# Designing a minibinder against a DUF86 domain-containing protein

An arginine is the landmark of this site on a DUF86 domain-containing protein from Planctomycetota. Its side chain offers a binder both a positive tip for polar partners and a hydrocarbon stem for packing. All structures and binding effects described here are computed, not measured.

Target sequence: MQPETRKFLYDVFQACEGLLEFTEGKNLADYKAELLLRSGVERQLMIIGEALSQAEKIDSNISNTISNIRQIVNLRNVIVHGYSTIENETIWGILQEHVPKLHEQVKILLGK

Starting binder, 73 residues: SRASLRALYSGLSDDELRERLEEEYEIVAEQFERIERYVKENPGKVDPALAEMVEALFREDLEEMREVLEALQ

Folding the sequences together gives this model.
């Protein structure tokens, strides 16, 4: 693994831990009601998507381990382009289904 | 925090990196100001631990961008 790839994956790992921490004990109703929680989640997802996109450009083989990479990078693109109408349920679904998988996959790649 | 910040834009010249980071800094700084205002104007409606974590995220991101921008001068 190239050193720059490792730095990007480290950022992804840290952002995943931040997401898990922000959402601990929360449910969809909390997410829909709390601007602060949404703001923090959106920022972490943007960081994740950018770092994954760059890591993939440097080392395309990470997609062999990070099976949901495309869905996560695509979500970042939607958030960045100011789609304020993206449904909270969609983001919450990604947090529940994809973020825990990504967290574990990146942990494996980093040898943690 | 964004430990890979310089690496994220490694294909850019110093001038291009400066312009890109200045644009991102302005966007993130405006978001942070709105978050700070929201927390201040809604006492008792926000979880203090969550507010601390989210504000720290934004503050650290801005600080790291500022450090890179200062190094480019």
């Amino acid at each position: 693994m190239q050193p720059e790839t490792r730095k990007f994956l480290y950022d992804v790992f840290q952002a995943c831990e931040g997401l898990l921490e922000f959402t601990e004990g929360k449910n969809l109703a909390d997410y829909k009601a709390e601007l602060l929680l949404r703001s923090g989640v959106e920022r972490q997802l943007m960081i994740i998507g950018e770092a994954l996109s760059q890591a993939e450009k440097i080392d395309s083989n990470i997609s062999n381990t990070i099976s949901n990479i495309r869905q996560i990078v695509n979500l970042r693109n939607v958030i960045v382009h100011g789609y304020s109408t993206i449904e909270n349920e969609t983001i919450w679904g990604i947090l529940q289904e994809h973020v825990p998988k990504l967290h574990e996959q990146v942990k494996i790649l980093l040898g943690k | 925090s964004r430990a890979s910040l310089r690496a994220l834009y490694s294909g850019l010249s110093d001038d291009e990196l400066r312009e890109r980071l200045e644009e991102e800094y302005e966007i993130v700084a405006e978001q942070f100001e709105r978050i700070e205002r929201y927390v201040k104007e809604n006492p008792g409606k926000v979880d203090p631990a969550l507010a601390e974590m989210v504000e720290a995220l934004f503050r650290e991101d801005l600080e790291e961008m500022r450090e890179v921008l200062e190094a480019l001068q």

That arginine, target Arg43, initially forms salt bridges with binder Glu24 and Asp61. Binder helices 2 and 3 cover a hydrophobic patch of target Phe22, Leu35, Leu36 and Leu37, while the binder's N-terminal segment meets target Lys7, Phe8 and Asp11. Each round mutates the template, meaning the best design so far.

## 1. Asp47Thr/Leu50Lys/Met65Leu

Predicted affinity falls sharply with Asp47Thr/Leu50Lys/Met65Leu, and no reliable binding pose emerges. In the template, helix 3's Leu50 rests against target Phe22, Leu36 and Leu37, whereas the other two residues only graze the target. Placing a charge in that hydrophobic patch is the likeliest cause.

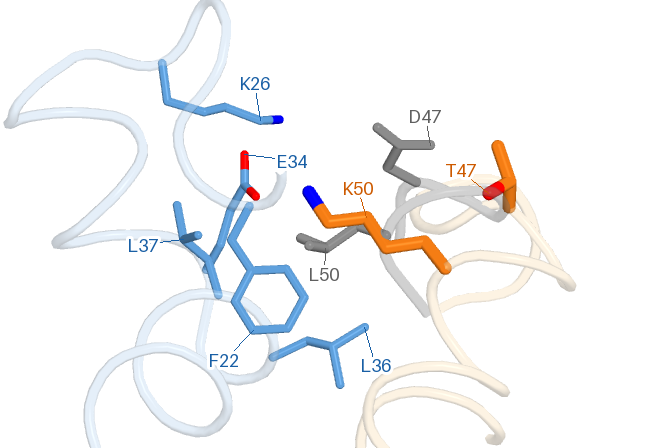
Leu50Lys and Asp47Thr near target Phe22, Lys26, Leu36 and Leu37, with old side chains gray, new ones orange and target residues blue. Throughout, dashed lines are the polar contacts of just the one model drawn; some don't hold up in repeat predictions, and the text doesn't count them.

## 2. Arg2Ala/Ser4Arg/Ser13Asp

The calculation strongly disfavors the loop mutations Arg2Ala/Ser4Arg/Ser13Asp. Position 2 loses its packing against target Ile47. Position 4 leaves target Lys7, Phe8 and Asp11, gaining a salt bridge to target Glu50 but approaching the positive Arg43. Position 13 makes no lasting contact either way, so the N-terminal changes probably matter more.

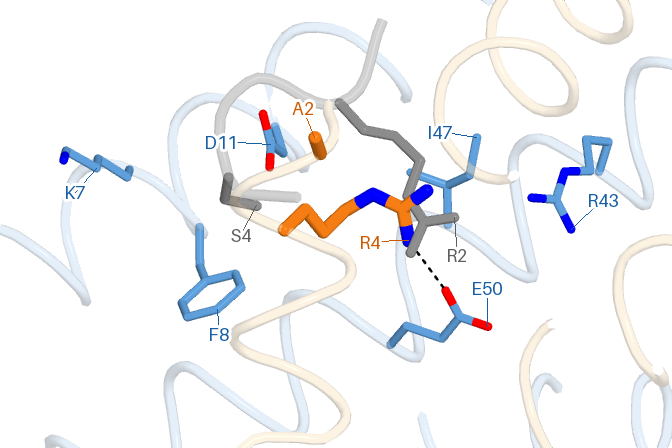
Ser4Arg and Arg2Ala with target Phe8, Asp11, Arg43, Ile47 and Glu50.

## 3. Ala7Ile/Met53Phe/Leu57Ala

Ala7Ile/Met53Phe/Leu57Ala brings a large fall in predicted affinity. Binder Leu57 lies against target Phe22, Arg43 and Gln44, a space alanine can hardly fill. Although the new Ile7 and Phe53 find contacts, the binder shifts and its Glu24 loses the bridge to target Arg43. Lost bulk at position 57 may contribute.

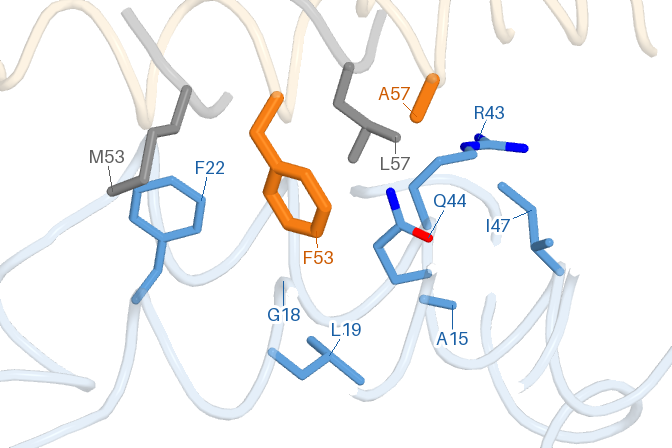
Met53Phe and Leu57Ala with target Gly18, Phe22, Arg43 and Gln44.

## 4. Ala49Gly/Met53Arg/Glu55Phe

Predicted affinity rises with Ala49Gly/Met53Arg/Glu55Phe, all in helix 3. Binder Arg53 gives up methionine's contact with target Phe22 but still lies along target Glu21, now adding a salt bridge. Binder Phe55 brushes target Leu36, and position 49 stays out of contact. The new charge pair is a plausible, though not isolated, source of the gain. All three mutations enter the template.

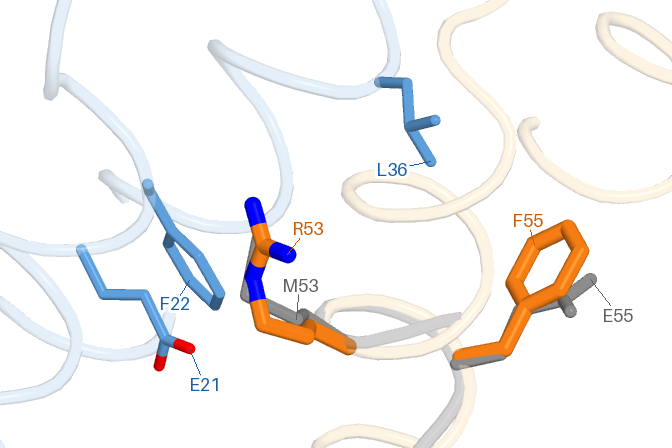
Met53Arg and Glu55Phe with target Glu21, Phe22 and Leu36.

## 5. Glu24Lys/Asp61Ser

Glu24Lys/Asp61Ser is favored by the calculation. Both salt bridges to target Arg43 disappear, but binder Ser61 hydrogen-bonds to it instead. Lys24, on binder helix 2, pairs with target Glu50 despite the arginine's nearby positive charge. Binder Ala3 also gains packing against target Lys7 and Phe8, as binder Ile27 does against target His81. Together these contacts apparently outweigh the losses, and both mutations are carried forward.

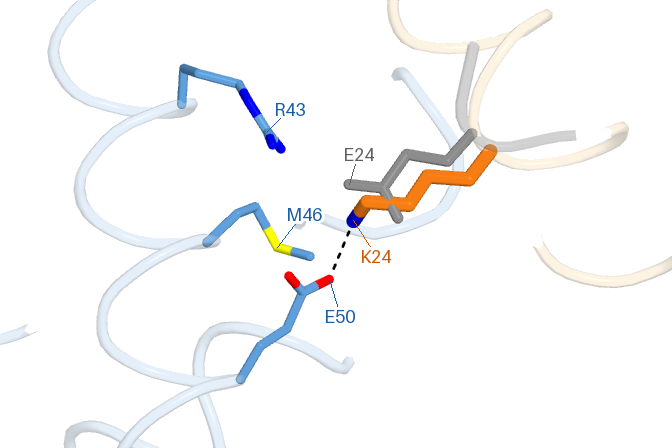
Glu24Lys with target Arg43, Met46 and Glu50.

## 6. Ser4Arg/Gln31Glu

With Ser4Arg/Gln31Glu, predicted affinity drops steeply. Binder Arg4 forms a salt bridge with target Asp11, but neighboring Ala3 loses its packing and backbone hydrogen bond. Position 31 trades contact with target Gly82 for a hydrogen bond to target Ser39. The new polar contacts seem not to repay what is displaced.

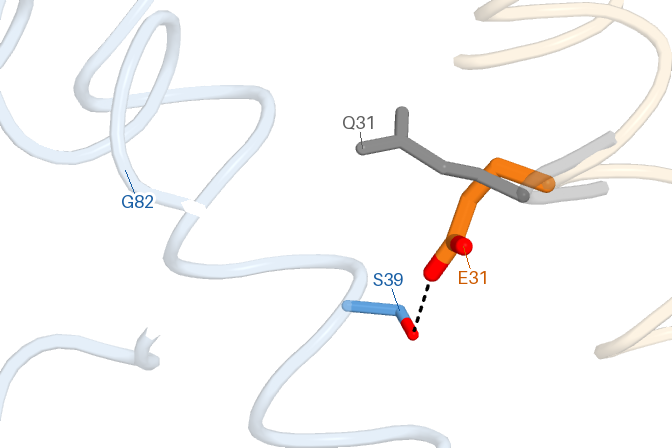
Gln31Glu with target Ser39 and Gly82.

## 7. Ser4Arg/Lys24Gln

The calculation disfavors Ser4Arg/Lys24Gln. The binder's neutral Gln24 cannot keep the salt bridge to target Glu50, and its Arg4 only skims target Asp11. Packing by binder Ala3 and Ile27 is also lost, undoing much of what appears in round 5.

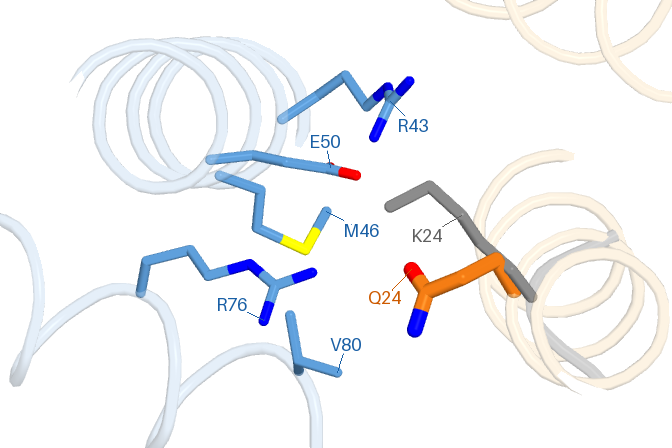
Lys24Gln with target Arg43, Glu50 and Val80.

## 8. Ala3Glu/Ser4Arg/Lys24Gln

Ala3Glu/Ser4Arg/Lys24Gln lowers predicted affinity relative to the template. Here binder Arg4 does pair with target Asp11, but position 3 retains only a glancing contact with target Lys7, and position 24 has no stable partner. One new salt bridge appears insufficient to cover these losses.

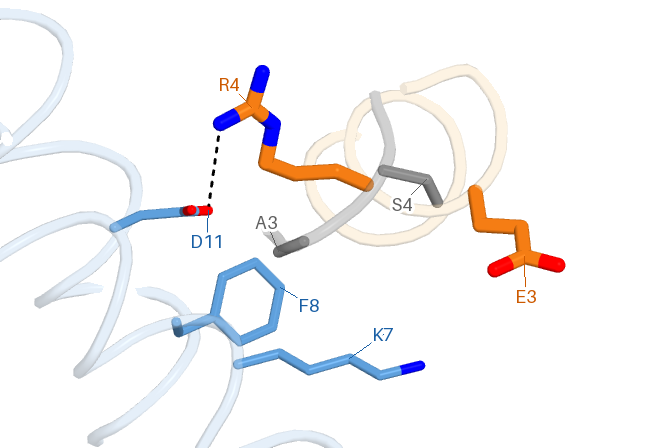
Ala3Glu and Ser4Arg with target Lys7, Phe8 and Asp11, the old binder overlaid on the new pose.

## 9. Ala7Tyr/Val39Trp/Val54Ile

Predicted affinity falls with Ala7Tyr/Val39Trp/Val54Ile, which enlarges three side chains. Binder Tyr7 adds contact with target Phe8, and Ile54 keeps valine's partners, target Phe22, Leu36 and Gly40. However, binder Trp39 scarcely meets target Leu36, and binder Leu50 loses target Leu36 and Leu37. Extra bulk may disturb an already close fit.

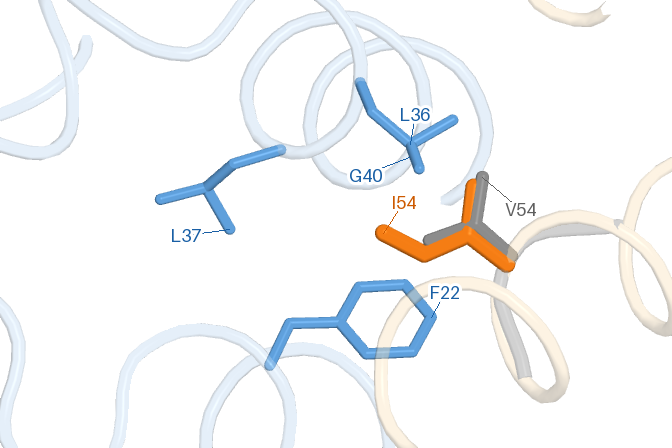
Val54Ile with target Phe22, Leu36, Leu37 and Gly40.

## 10. Arg34Ser/Tyr38Ile/Phe58His

Arg34Ser/Tyr38Ile/Phe58His is heavily disfavored, and the calculation cannot place the binder with confidence. The template's Arg34 hydrogen-bonds to the backbone of target Gly82, its Tyr38 covers target Leu35 and Leu36, and its Phe58 lies against target Ser39 and Arg43. Shorter or more polar replacements could weaken any of these.

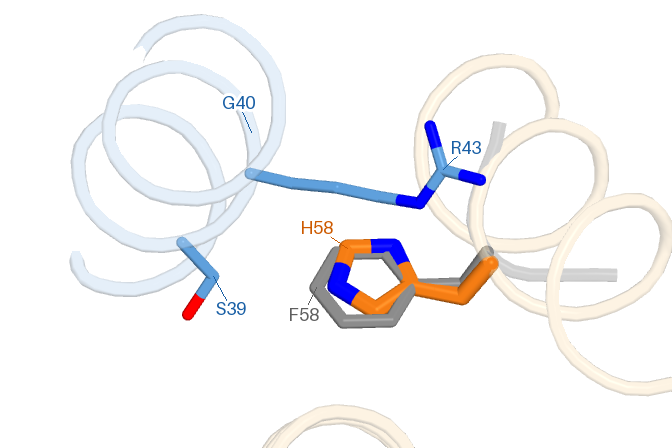
Phe58His with target Ser39, Gly40 and Arg43.

## 11. Ala3Glu/Gln31Glu

A steep fall in predicted affinity follows Ala3Glu/Gln31Glu. Position 3 keeps target Lys7 but loses target Phe8 and the backbone bond to Asp11. Binder Glu31 again hydrogen-bonds to target Ser39, here close to the target's negative Glu42. Repulsion may contribute, but the change at position 31 shared with round 6 is its departure from target Gly82.

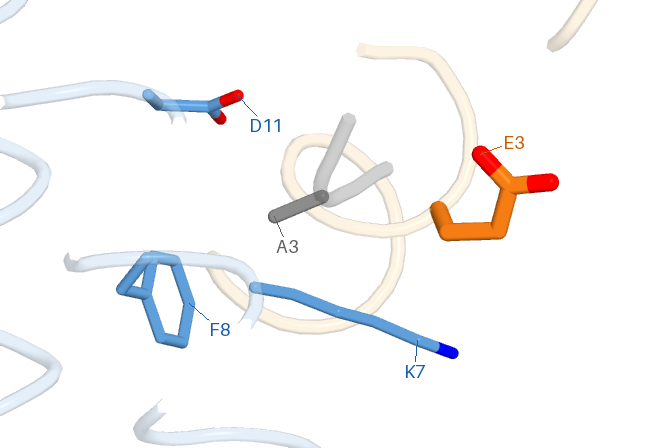
Ala3Glu with target Lys7, Phe8 and Asp11.

## 12. Leu8Phe/Leu57Arg

Leu8Phe/Leu57Arg sends predicted affinity far below the template's. Binder Arg57 gains a salt bridge to target Glu21 and a hydrogen bond to the target Gln14 backbone, but abandons leucine's packing against target Arg43. In helix 1, position 8 exchanges target Phe8 for Gln54. As in round 3, leucine's fit at 57 seems hard to replace.

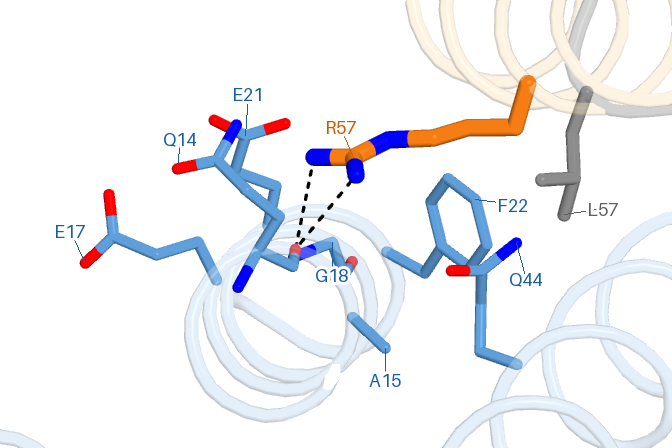
Leu57Arg with target Gln14, Glu21, Phe22 and Gln44.

## 13. Arg2His/Leu50Gln/Ala51Tyr

The calculation strongly disfavors Arg2His/Leu50Gln/Ala51Tyr and finds no dependable pose. As in round 1, a polar residue replaces binder Leu50 at the hydrophobic patch. Replacing binder Arg2, which contacts target Asp11, or adding a large ring beside target Leu36 could also hurt.

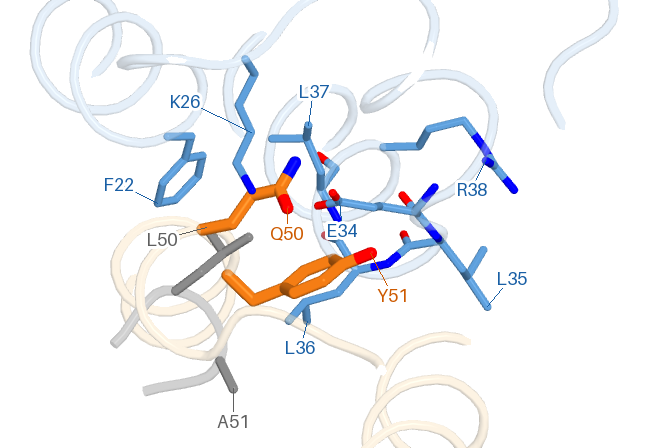
Leu50Gln and Ala51Tyr with target Phe22, Leu36 and Leu37, the variant overlaid on the earlier design's pose.

## 14. Tyr38Phe/Phe58Asp

Predicted affinity plunges with Tyr38Phe/Phe58Asp, leaving the pose uncertain. Position 38 loses only a hydroxyl, while position 58 exchanges a ring for a small acid. Aspartate might seem a natural partner for target Arg43, but this result and round 10 suggest that hydrophobic packing serves better there. Neither round isolates that change.

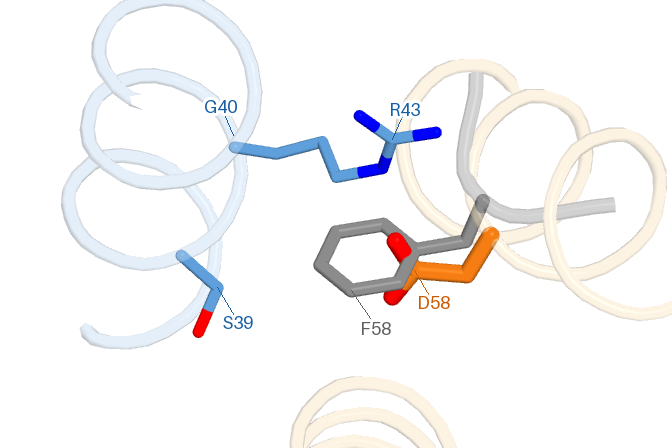
Phe58Asp with target Ser39, Gly40 and Arg43.

## 15. Tyr38Leu/Arg53Gly/Phe55Asn

Tyr38Leu/Arg53Gly/Phe55Asn is disfavored by a wide margin, with no trustworthy computed pose. It removes two aromatic rings that rest on target Leu36 in the template, along with the salt bridge to target Glu21. Glycine may also destabilize binder helix 3.

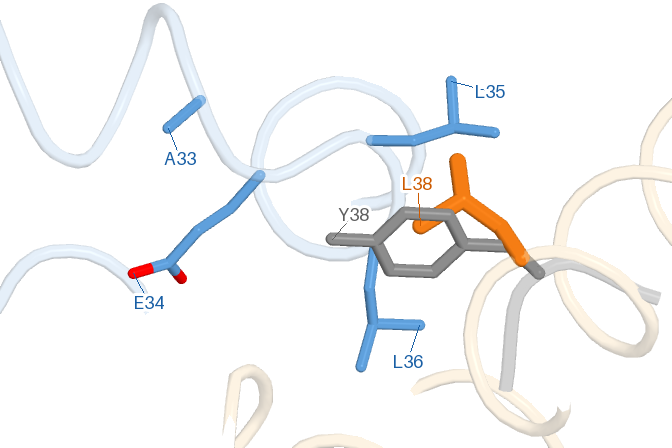
Tyr38Leu with target Leu35 and Leu36, the variant overlaid on the earlier design's pose.

## 16. Ser1Glu/Lys24Arg/Phe55Leu

With Ser1Glu/Lys24Arg/Phe55Leu, predicted affinity falls greatly. Binder Glu1 meets target Tyr10, and binder Arg24 preserves the bridge to target Glu50. Binder positions 55 and 35 lose target Leu36, and helix 2 loses contacts with target His81 and Gly82. These scattered losses do not clearly explain so large a drop.

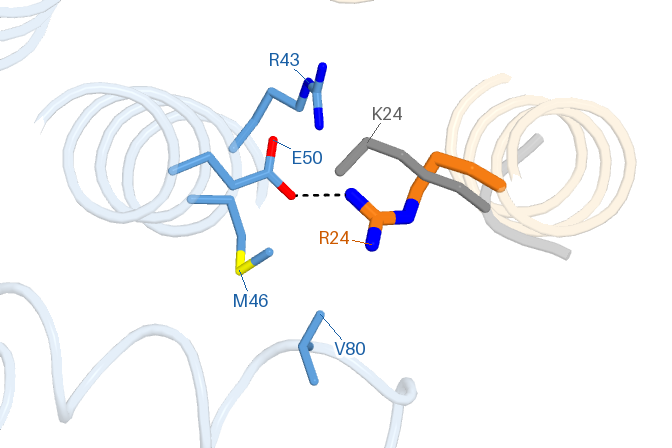
Lys24Arg with target Arg43, Met46, Glu50 and Val80.

## What this target wants from a binder

The best design by prediction comes from round 5 and carries Glu24Lys/Ala49Gly/Met53Arg/Glu55Phe/Asp61Ser. Its interface is modelled with confidence.

Final binder: SRASLRALYSGLSDDELRERLEEKYEIVAEQFERIERYVKENPGKVDPGLAERVFALFRESLEEMREVLEALQ

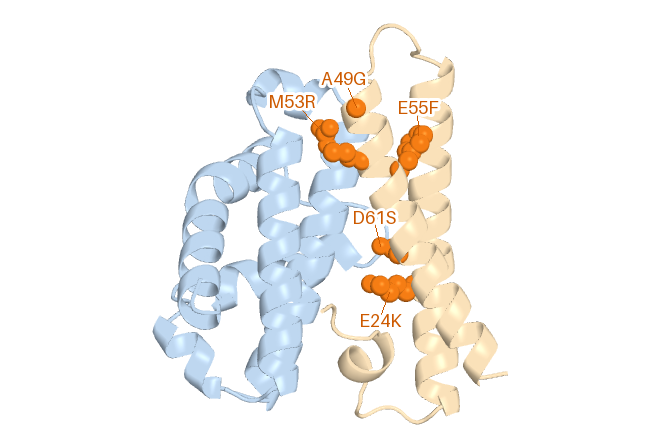
The final complex, with the target pale blue, the binder pale orange and side chains that differ from the start as orange spheres.

The predictions favor a hydrophobic core. Binder Ile35, Tyr38, Val39, Leu50, Val54 and Phe55 surround target Leu36, while binder Leu57 and Phe58 pack against target Arg43. Around this core they favor positive side chains facing acids, binder Arg53 at target Glu21 and binder Lys24 at target Glu50. A small polar residue at position 61 can serve target Arg43 without a salt bridge. At the edges, the favored design keeps a small Ala3 against target Lys7, Phe8 and Asp11, and its Ile27, Gln31 and Arg34 along the target's His81–Gly82 loop.

The predictions argue against polar replacements at binder positions 50 and 58, a small or charged residue at 57, glutamate at 3 or 31, arginine at 4, and added bulk at 39. Because every round combines mutations, these preferences remain inferences, but new salt bridges repeatedly fail to compensate when established packing is lost.